Reading a minibinder interface on a DUF86 domain-containing protein

The surface this binder covers has two parts: a stretch near the target's N-terminus, rich in phenylalanine, glycine and arginine, and a largely helical patch where aromatic and basic side chains mingle. The target is a DUF86 domain-containing protein from the bacterial candidate phyla, and the binder has 70 residues, with two helices and a long opening loop.

Target: MFLGLFGGNKSSERGRRATTGFLKPYDKARITSEWGRIEQLVSAGSPSAIKEAVLAADKLLDYALAQISSGETMGERLKNSFSAFPRDVYQGLWDAHKARNAMVHEINYDLSVLMAKEVLGKFKRGFMALGASLSN

Starting binder: SIEDNTEEFYDGDGPPTEKGWAKIDIFDQYQDKLAEIDALYEETGDAEAREQAKAILDAAYYEAMAAIDQ

In silico complex, binder last:
């Protein structure tokens, strides 16, 4: 009987182990720099600038995932990176990516400024989990 | 192999399903235990012990996966 070999509550610590050392200093610096530009778009505050920020954050995530996981599409790379993040952060990245897709592809989808900032927060936590220094 | 088969955690393009998360939890524990087995092998050089430990671990993994699928 082997069912007792595995416990049921280890997922909350998983991602921190996988994120150690995978992004190179150059990659972290690029993420930090691009996030600064994203924050400038948010500070501009218009609906169009906020939407541009969400698009830029999604592209930046695709870049980061390409450095740490395999896959030909962003979706594949995101699937292959589940070990790089805590569960809540990873779920947030999926939610953020889907919100970006809805914003781009669905007629009449309206991502409010408040919702866009929440989406950006989910991206930000993902980059921080990968070791990027993102302050304000 | 177990390490390469993670597609069952998902249902299409999207986050893991609820069963998928349960499977990821088992997968993570499997990887940690395999690393422990490999670390012991590096220390002892005992390939037969490693093979036996890995066989037990692999069997437990498949049993746990089957239990999640019910």
């Amino acid at each position: 009987m082997f069912l007792g070999l595995f416990g049921g509550n280890k997922s909350s610590e998983r991602g921190r182990r996988a994120t150690t050392g995978f992004l190179k200093p150059y990659d972290k610096a690029r993420i930090t720099s691009e996030w600064g530009r994203i924050e400038q778009l948010v500070s501009a505050g218009s609906p169009s600038a906020i939407k541009e920020a969400v698009l830029a954050a999604d592209k930046l995530l695709d870049y980061a995932l390409a450095q740490i996981s395999s896959g030909e599409t962003m979706g594949e790379r995101l699937k292959n990176s589940f070990s790089a993040f805590p569960r809540d952060v990873y779920q947030g990245l999926w939610d953020a990516h889907k919100a970006r897709n809805a914003m781009v592809h669905e007629i009449n989808y309206d991502l409010s400024v408040l919702m866009a900032k929440e989406v950006l927060g989910k991206f930000k936590r993902g980059f921080m989990a990968l070791g990027a220094s993102l302050s304000n | 192999s177990i390490e390469d088969n993670t597609e069952e955690f998902y249902d299409g393009d999207g986050p893991p399903t609820e069963k998928g998360w349960a499977k990821i939890d088992i997968f993570d524990q499997y990887q940690d235990k395999l690393a422990e087995i490999d670390a012991l092998y590096e220390e002892t050089g005992d390939a037969e012990a490693r093979e036996q430990a890995k066989a037990i671990l692999d069997a437990a993994y498949y049993e746990a996966m089957a239990a999640i699928d019910q």

Every structure and binding outcome here is computed, not measured. Each trial makes a replacement in the binder and compares it with the baseline, the best design so far.

Binder Asp28, in the first helix, forms a salt bridge with target Arg14. Does D28K outperform the baseline?

Result: Yes, it is predicted to, and it is carried forward. Lys28 lies against target Gly15 and hydrogen-bonds to the Phe85 backbone. Binder Glu3 and Phe27 gain contact with target Arg17, and binder Gln31 with Gly15, although binder Trp21 loses its hydrogen bond to target Gln91 and binder Asp25 leaves target Ser11. Lysine's reach may help draw the two parts of the site together.

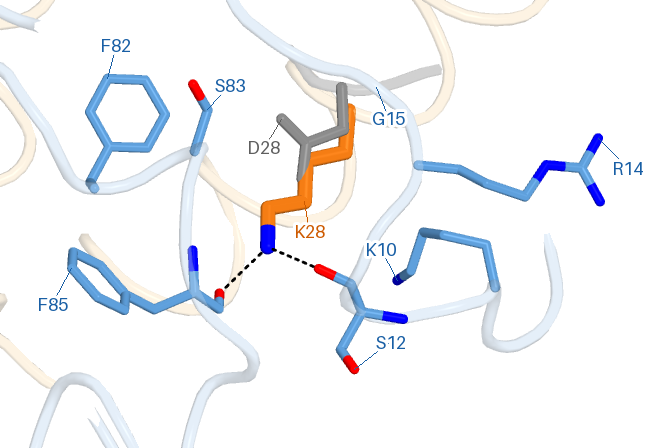
D28K near target Arg14, Gly15 and Phe85, with the old side chain gray, the new one orange and target residues blue. Throughout, dashed lines are the polar contacts of just the one model drawn; a bond that most other predictions lack is treated as absent in the text.

Binder Pro15, in the loop, rests on target Gln91 and Trp94. Is P15Y a gain or a loss?

Result: Seemingly a large loss in predicted binding. No reliable pose emerges, so contacts cannot explain it. Proline's rigid ring may be needed to shape the loop.

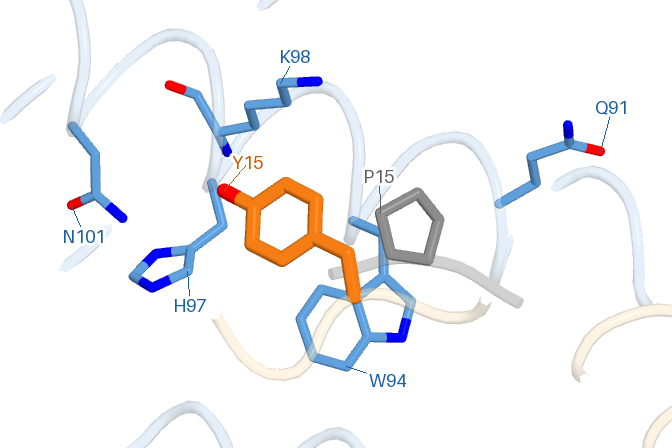
P15Y near target Gln91, Trp94 and Lys98.

Binder Tyr10, also in the loop, leans on target Lys79 and hydrogen-bonds to its backbone and to Tyr90. Does Y10F hold the target more firmly?

Result: Yes, more firmly in the prediction, and it joins the baseline. Phe10 gives up the hydrogen bonds and nestles among target Lys79, Phe82 and Tyr90. Without a hydroxyl to satisfy, the ring probably settles better among these aromatic neighbors.

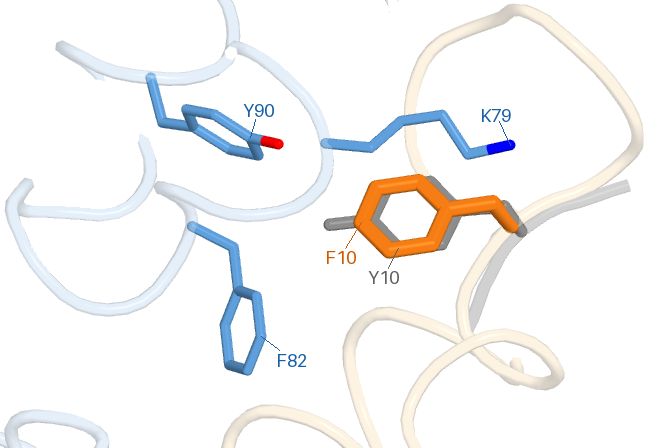
Y10F with target Lys79, Phe82 and Tyr90.

Binder Trp21, in the first helix, sits against target Arg87 and Tyr90. Would W21Y disrupt binding?

Result: No, it enhances predicted binding and is kept. Tyr21 retains both neighbors and restores a hydrogen bond to target Gln91, while binder Phe10 now reaches target Trp94. A smaller ring with a polar tip seems to suit this partly polar spot.

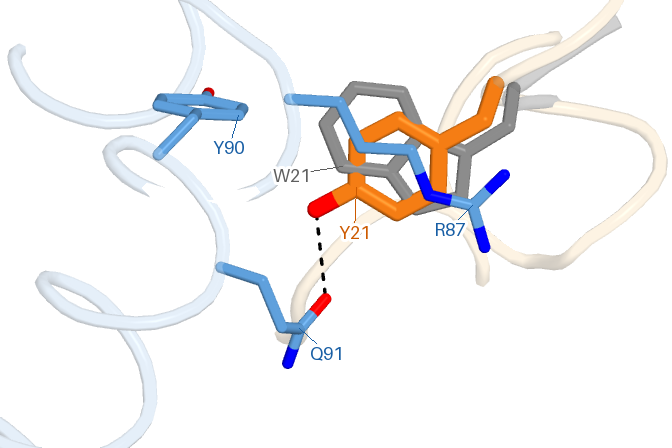
W21Y with target Arg87, Tyr90 and Gln91.

Binder Glu7, in the loop, makes a salt bridge with target Lys79. True or false: E7Y and the baseline bind about equally?

Result: False; the variant is predicted to bind worse. Tyr7 finds no lasting partner, and first-helix contacts with target Gly15 and Arg17 lapse. The lost charge pairing is the likely cause.

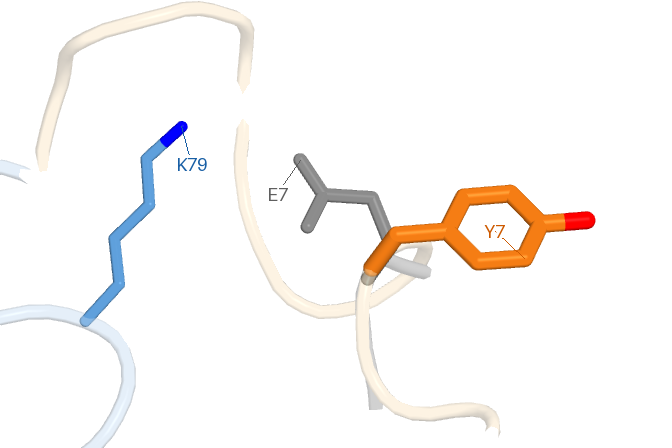
E7Y beside target Lys79.

Binder Ile26, in the first helix, touches target Phe6. Does I26W outperform the baseline?

Result: No, it underperforms in the model. Trp26 makes no steady contact, and binder Gln29 loses its hold on target Gly7. The bulky ring may fit poorly where isoleucine sits comfortably.

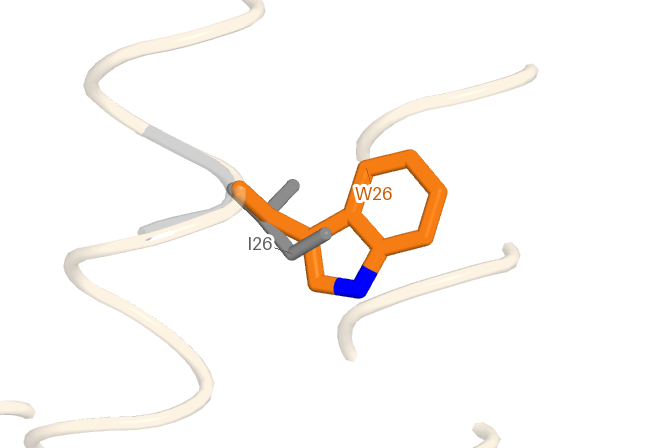
I26W, with the old binder laid onto the new pose and no target residue close enough to draw.

Binder Asp32, in the first helix, lies against target Arg14. Is D32H a gain or a loss?

Result: Seemingly a loss, as computed. His32 has no stable target contact, and a new hydrogen bond from binder Lys28 to the target's Glu13 backbone does not compensate. A negative charge probably suits this arginine-rich stretch better.

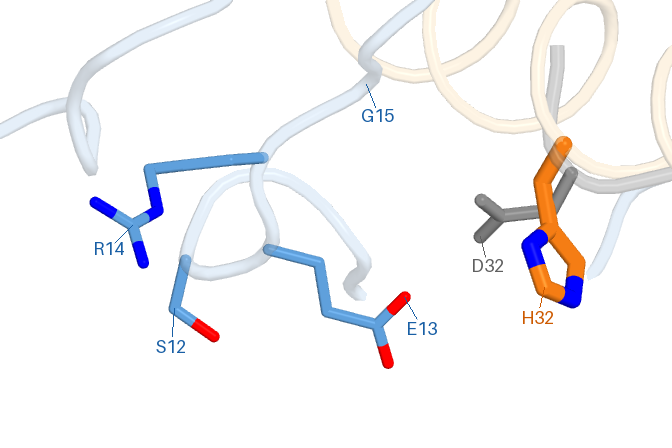
D32H near target Glu13, Arg14 and Gly15.

Binder Phe27, in the first helix, contacts both Arg17 and Phe82 of the target. Does F27L leave the target more firmly bound?

Result: No, less firmly by prediction. Leu27 keeps Phe82 but loses Arg17. Leucine is hydrophobic too, yet lacks the length and flat face that apparently let a ring span both.

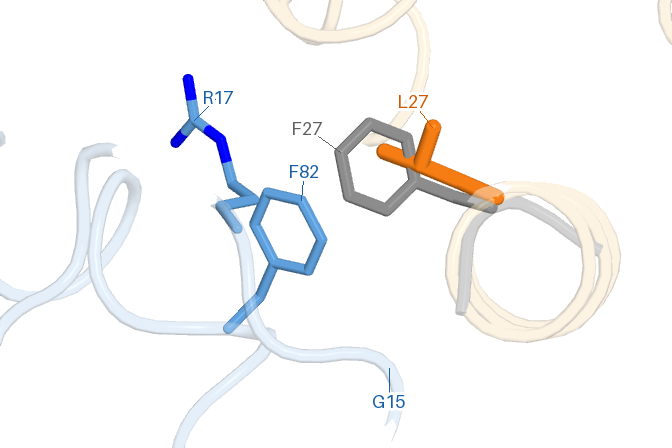
F27L with target Gly15, Arg17 and Phe82.

Binder Ala60, in the second helix, is tucked against target Phe2, Leu5 and Phe6. Would A60S disrupt binding?

Result: Yes, modelled binding suffers. Ser60 stays against Leu5 and Phe6 and hydrogen-bonds to the Phe2 backbone, but binder Glu63 loses its own bond there and binder Ala59 leaves Phe2. A hydroxyl seems a poor bargain in so greasy a cluster.

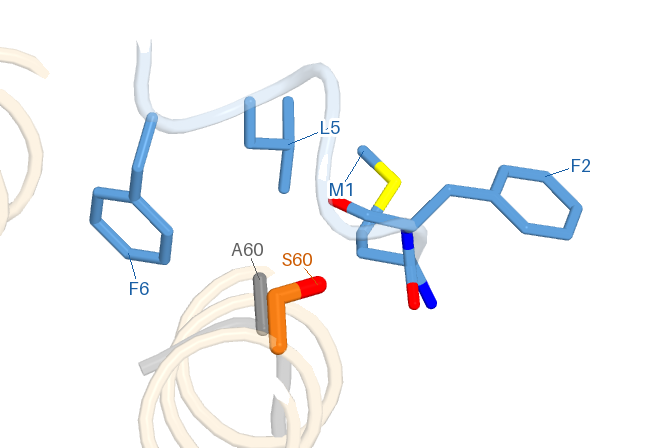
A60S among target Phe2, Leu5 and Phe6.

Binder Lys28 now touches target Gly15 and Ser83 and bonds to the Phe85 backbone. True or false: K28E and the baseline bind about equally?

Result: False; predicted binding is far worse. Glu28 only grazes target Phe82 and Ser83, and binder Phe10 slips from target Phe82 and Tyr90. Like the original aspartate, glutamate cannot donate a hydrogen bond to a backbone carbonyl, and it also misses the Arg14 salt bridge that aspartate had, which may explain the steep drop.

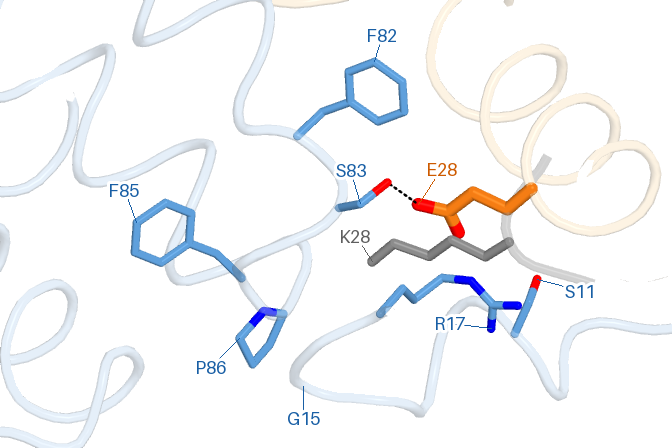
K28E near target Phe82, Ser83 and Phe85.

Binder Phe27 still spans target Arg17 and Phe82. Does F27Y outperform the baseline?

Result: No, they are predicted to perform alike, and phenylalanine stays. Tyr27 keeps both contacts, though binder Glu63 loses some with target Met1 and Phe2. Taken with the leucine trial, this suggests that the ring matters and the hydroxyl adds little.

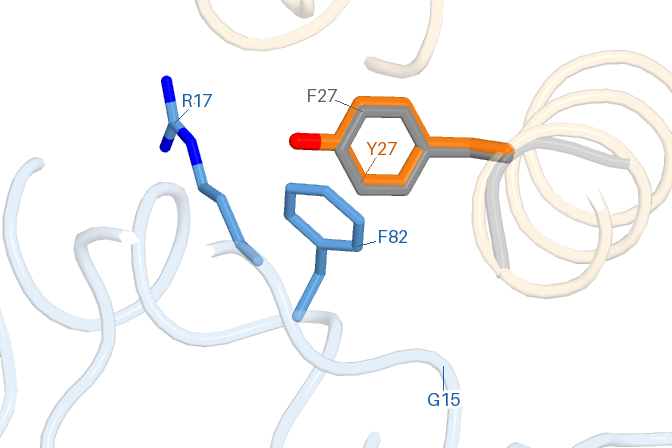
F27Y with target Gly15, Arg17 and Phe82.

Binder Phe10 sits among target Lys79, Phe82, Tyr90 and Trp94. Is F10L a gain or a loss?

Result: Seemingly a heavy loss in the computation, with no trustworthy pose to inspect. Since tyrosine and phenylalanine both do better, this site probably needs an aromatic ring.

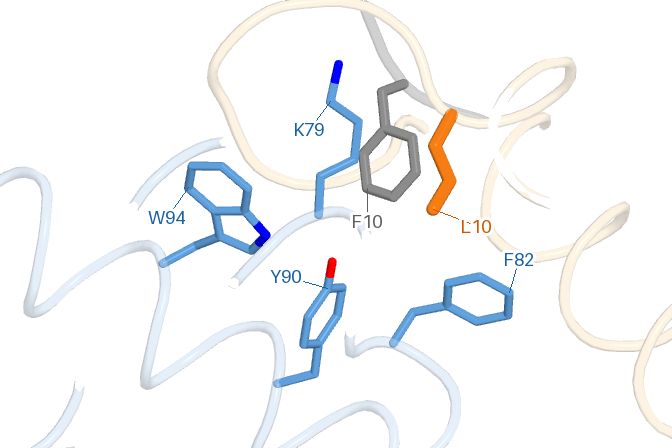
F10L with target Lys79, Phe82, Tyr90 and Trp94.

Binder Gly14, in the loop, just brushes target Trp94 and Lys98. Does G14F hold the target more firmly?

Result: No, predicted binding is much less firm. Phe14 hardly meets Trp94, and first-helix contacts with target Gly15 and Arg17 disappear. The local contacts explain little; perhaps the loop needs a backbone shape that glycine allows.

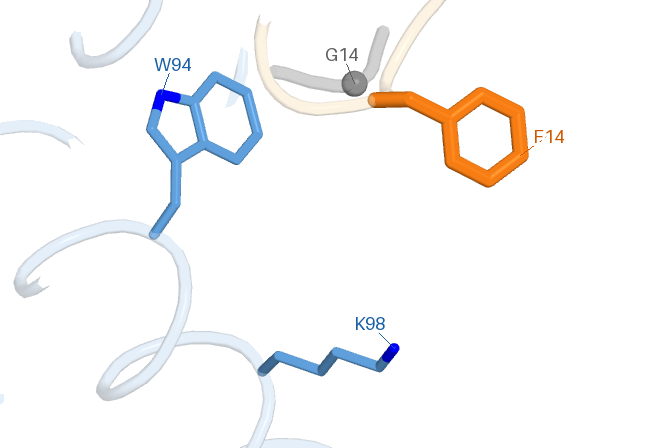
G14F near target Trp94 and Lys98.

Binder Gln31, in the first helix, rests on target Gly15 and hydrogen-bonds to the Arg16 backbone. Would Q31K disrupt binding?

Result: Yes, in the model it does. Lys31 holds no steady contact, and binder Phe27 and Lys28 lose target Arg17 and Gly15, respectively. The missing amide bond is a likely cause, and the nearby arginines may also repel lysine.

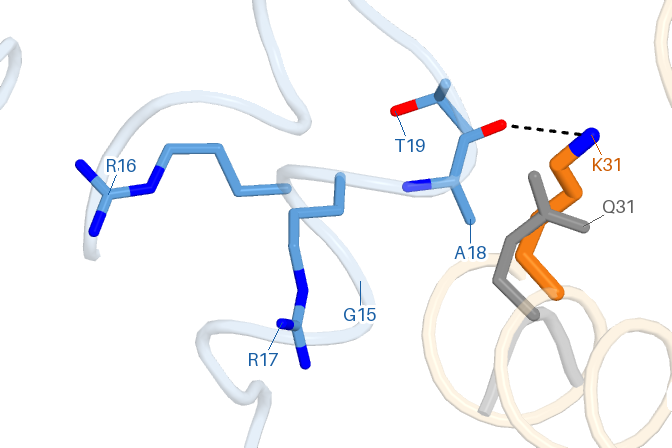
Q31K beside target Gly15, Arg16 and Arg17.

Binder Tyr30, in the first helix, lies on target Phe6. True or false: Y30E and the baseline bind about equally?

Result: False; the variant is expected to bind worse. Glu30 finds no lasting contact, the pose shifts, and binder Ile26 also leaves Phe6. A carboxylate is presumably poor cover for that hydrophobic ring.

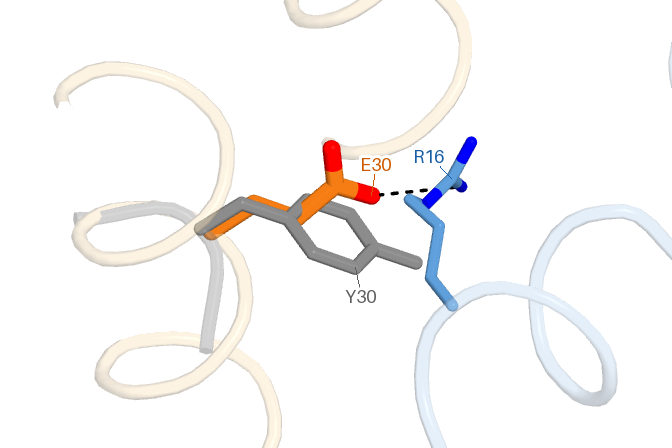
Y30E near target Arg16, with the old binder laid onto the new pose.

Binder Gln31 still has its contacts with target Gly15 and the Arg16 backbone. Does Q31L outperform the baseline?

Result: No, it is predicted to underperform. Leu31 merely skims target Gly15, Arg17 and Thr19, and binder Phe27 loses Arg17. An uncharged side chain also falls short, which points to glutamine's backbone hydrogen bond as the useful feature.

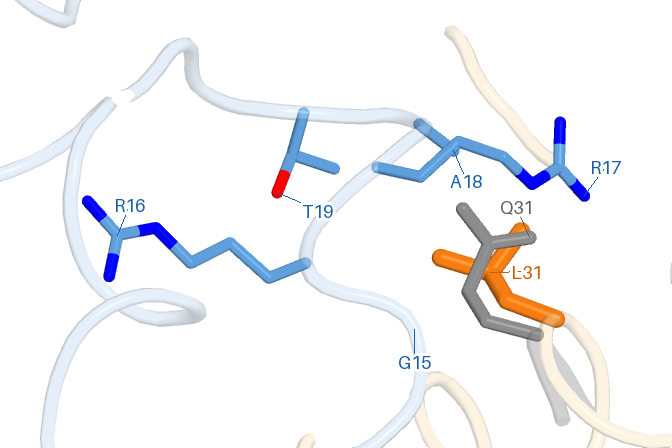
Q31L near target Gly15, Arg17 and Thr19.

The best design overall carries D28K+Y10F+W21Y. It is predicted to bind far better than the starting binder, with a confidently modelled interface.

Final binder: SIEDNTEEFFDGDGPPTEKGYAKIDIFKQYQDKLAEIDALYEETGDAEAREQAKAILDAAYYEAMAAIDQ

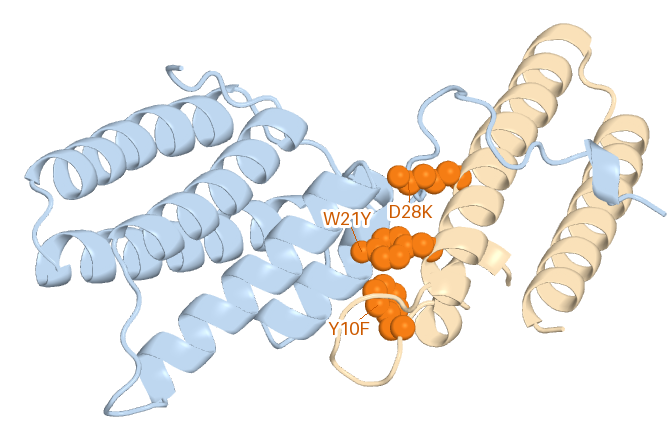
The final complex, with the target pale blue, the binder pale orange and the side chains that differ from the start as orange spheres.

What, then, does this target want? On the helical patch, the predictions favor phenylalanine at binder position 10 among target Phe82, Tyr90 and Trp94, tyrosine at 21 to bond with target Gln91, and glutamate at 7 opposite target Lys79. Between the two parts of the site, they favor an aromatic ring at binder position 27 and lysine at 28. Along the target's arginine-rich stretch, they prefer the binder's Gln31 and Asp32, and around target Phe2, Leu5 and Phe6, the nonpolar surfaces of binder Ile26, Tyr30 and Ala60.

The largest predicted penalties come from putting large rings in place of binder Gly14 or Pro15, removing the ring at 10, or placing glutamate at 28. The models also advise against extra bulk at binder position 26 and against a new charge or hydroxyl facing the target's hydrophobic N-terminus.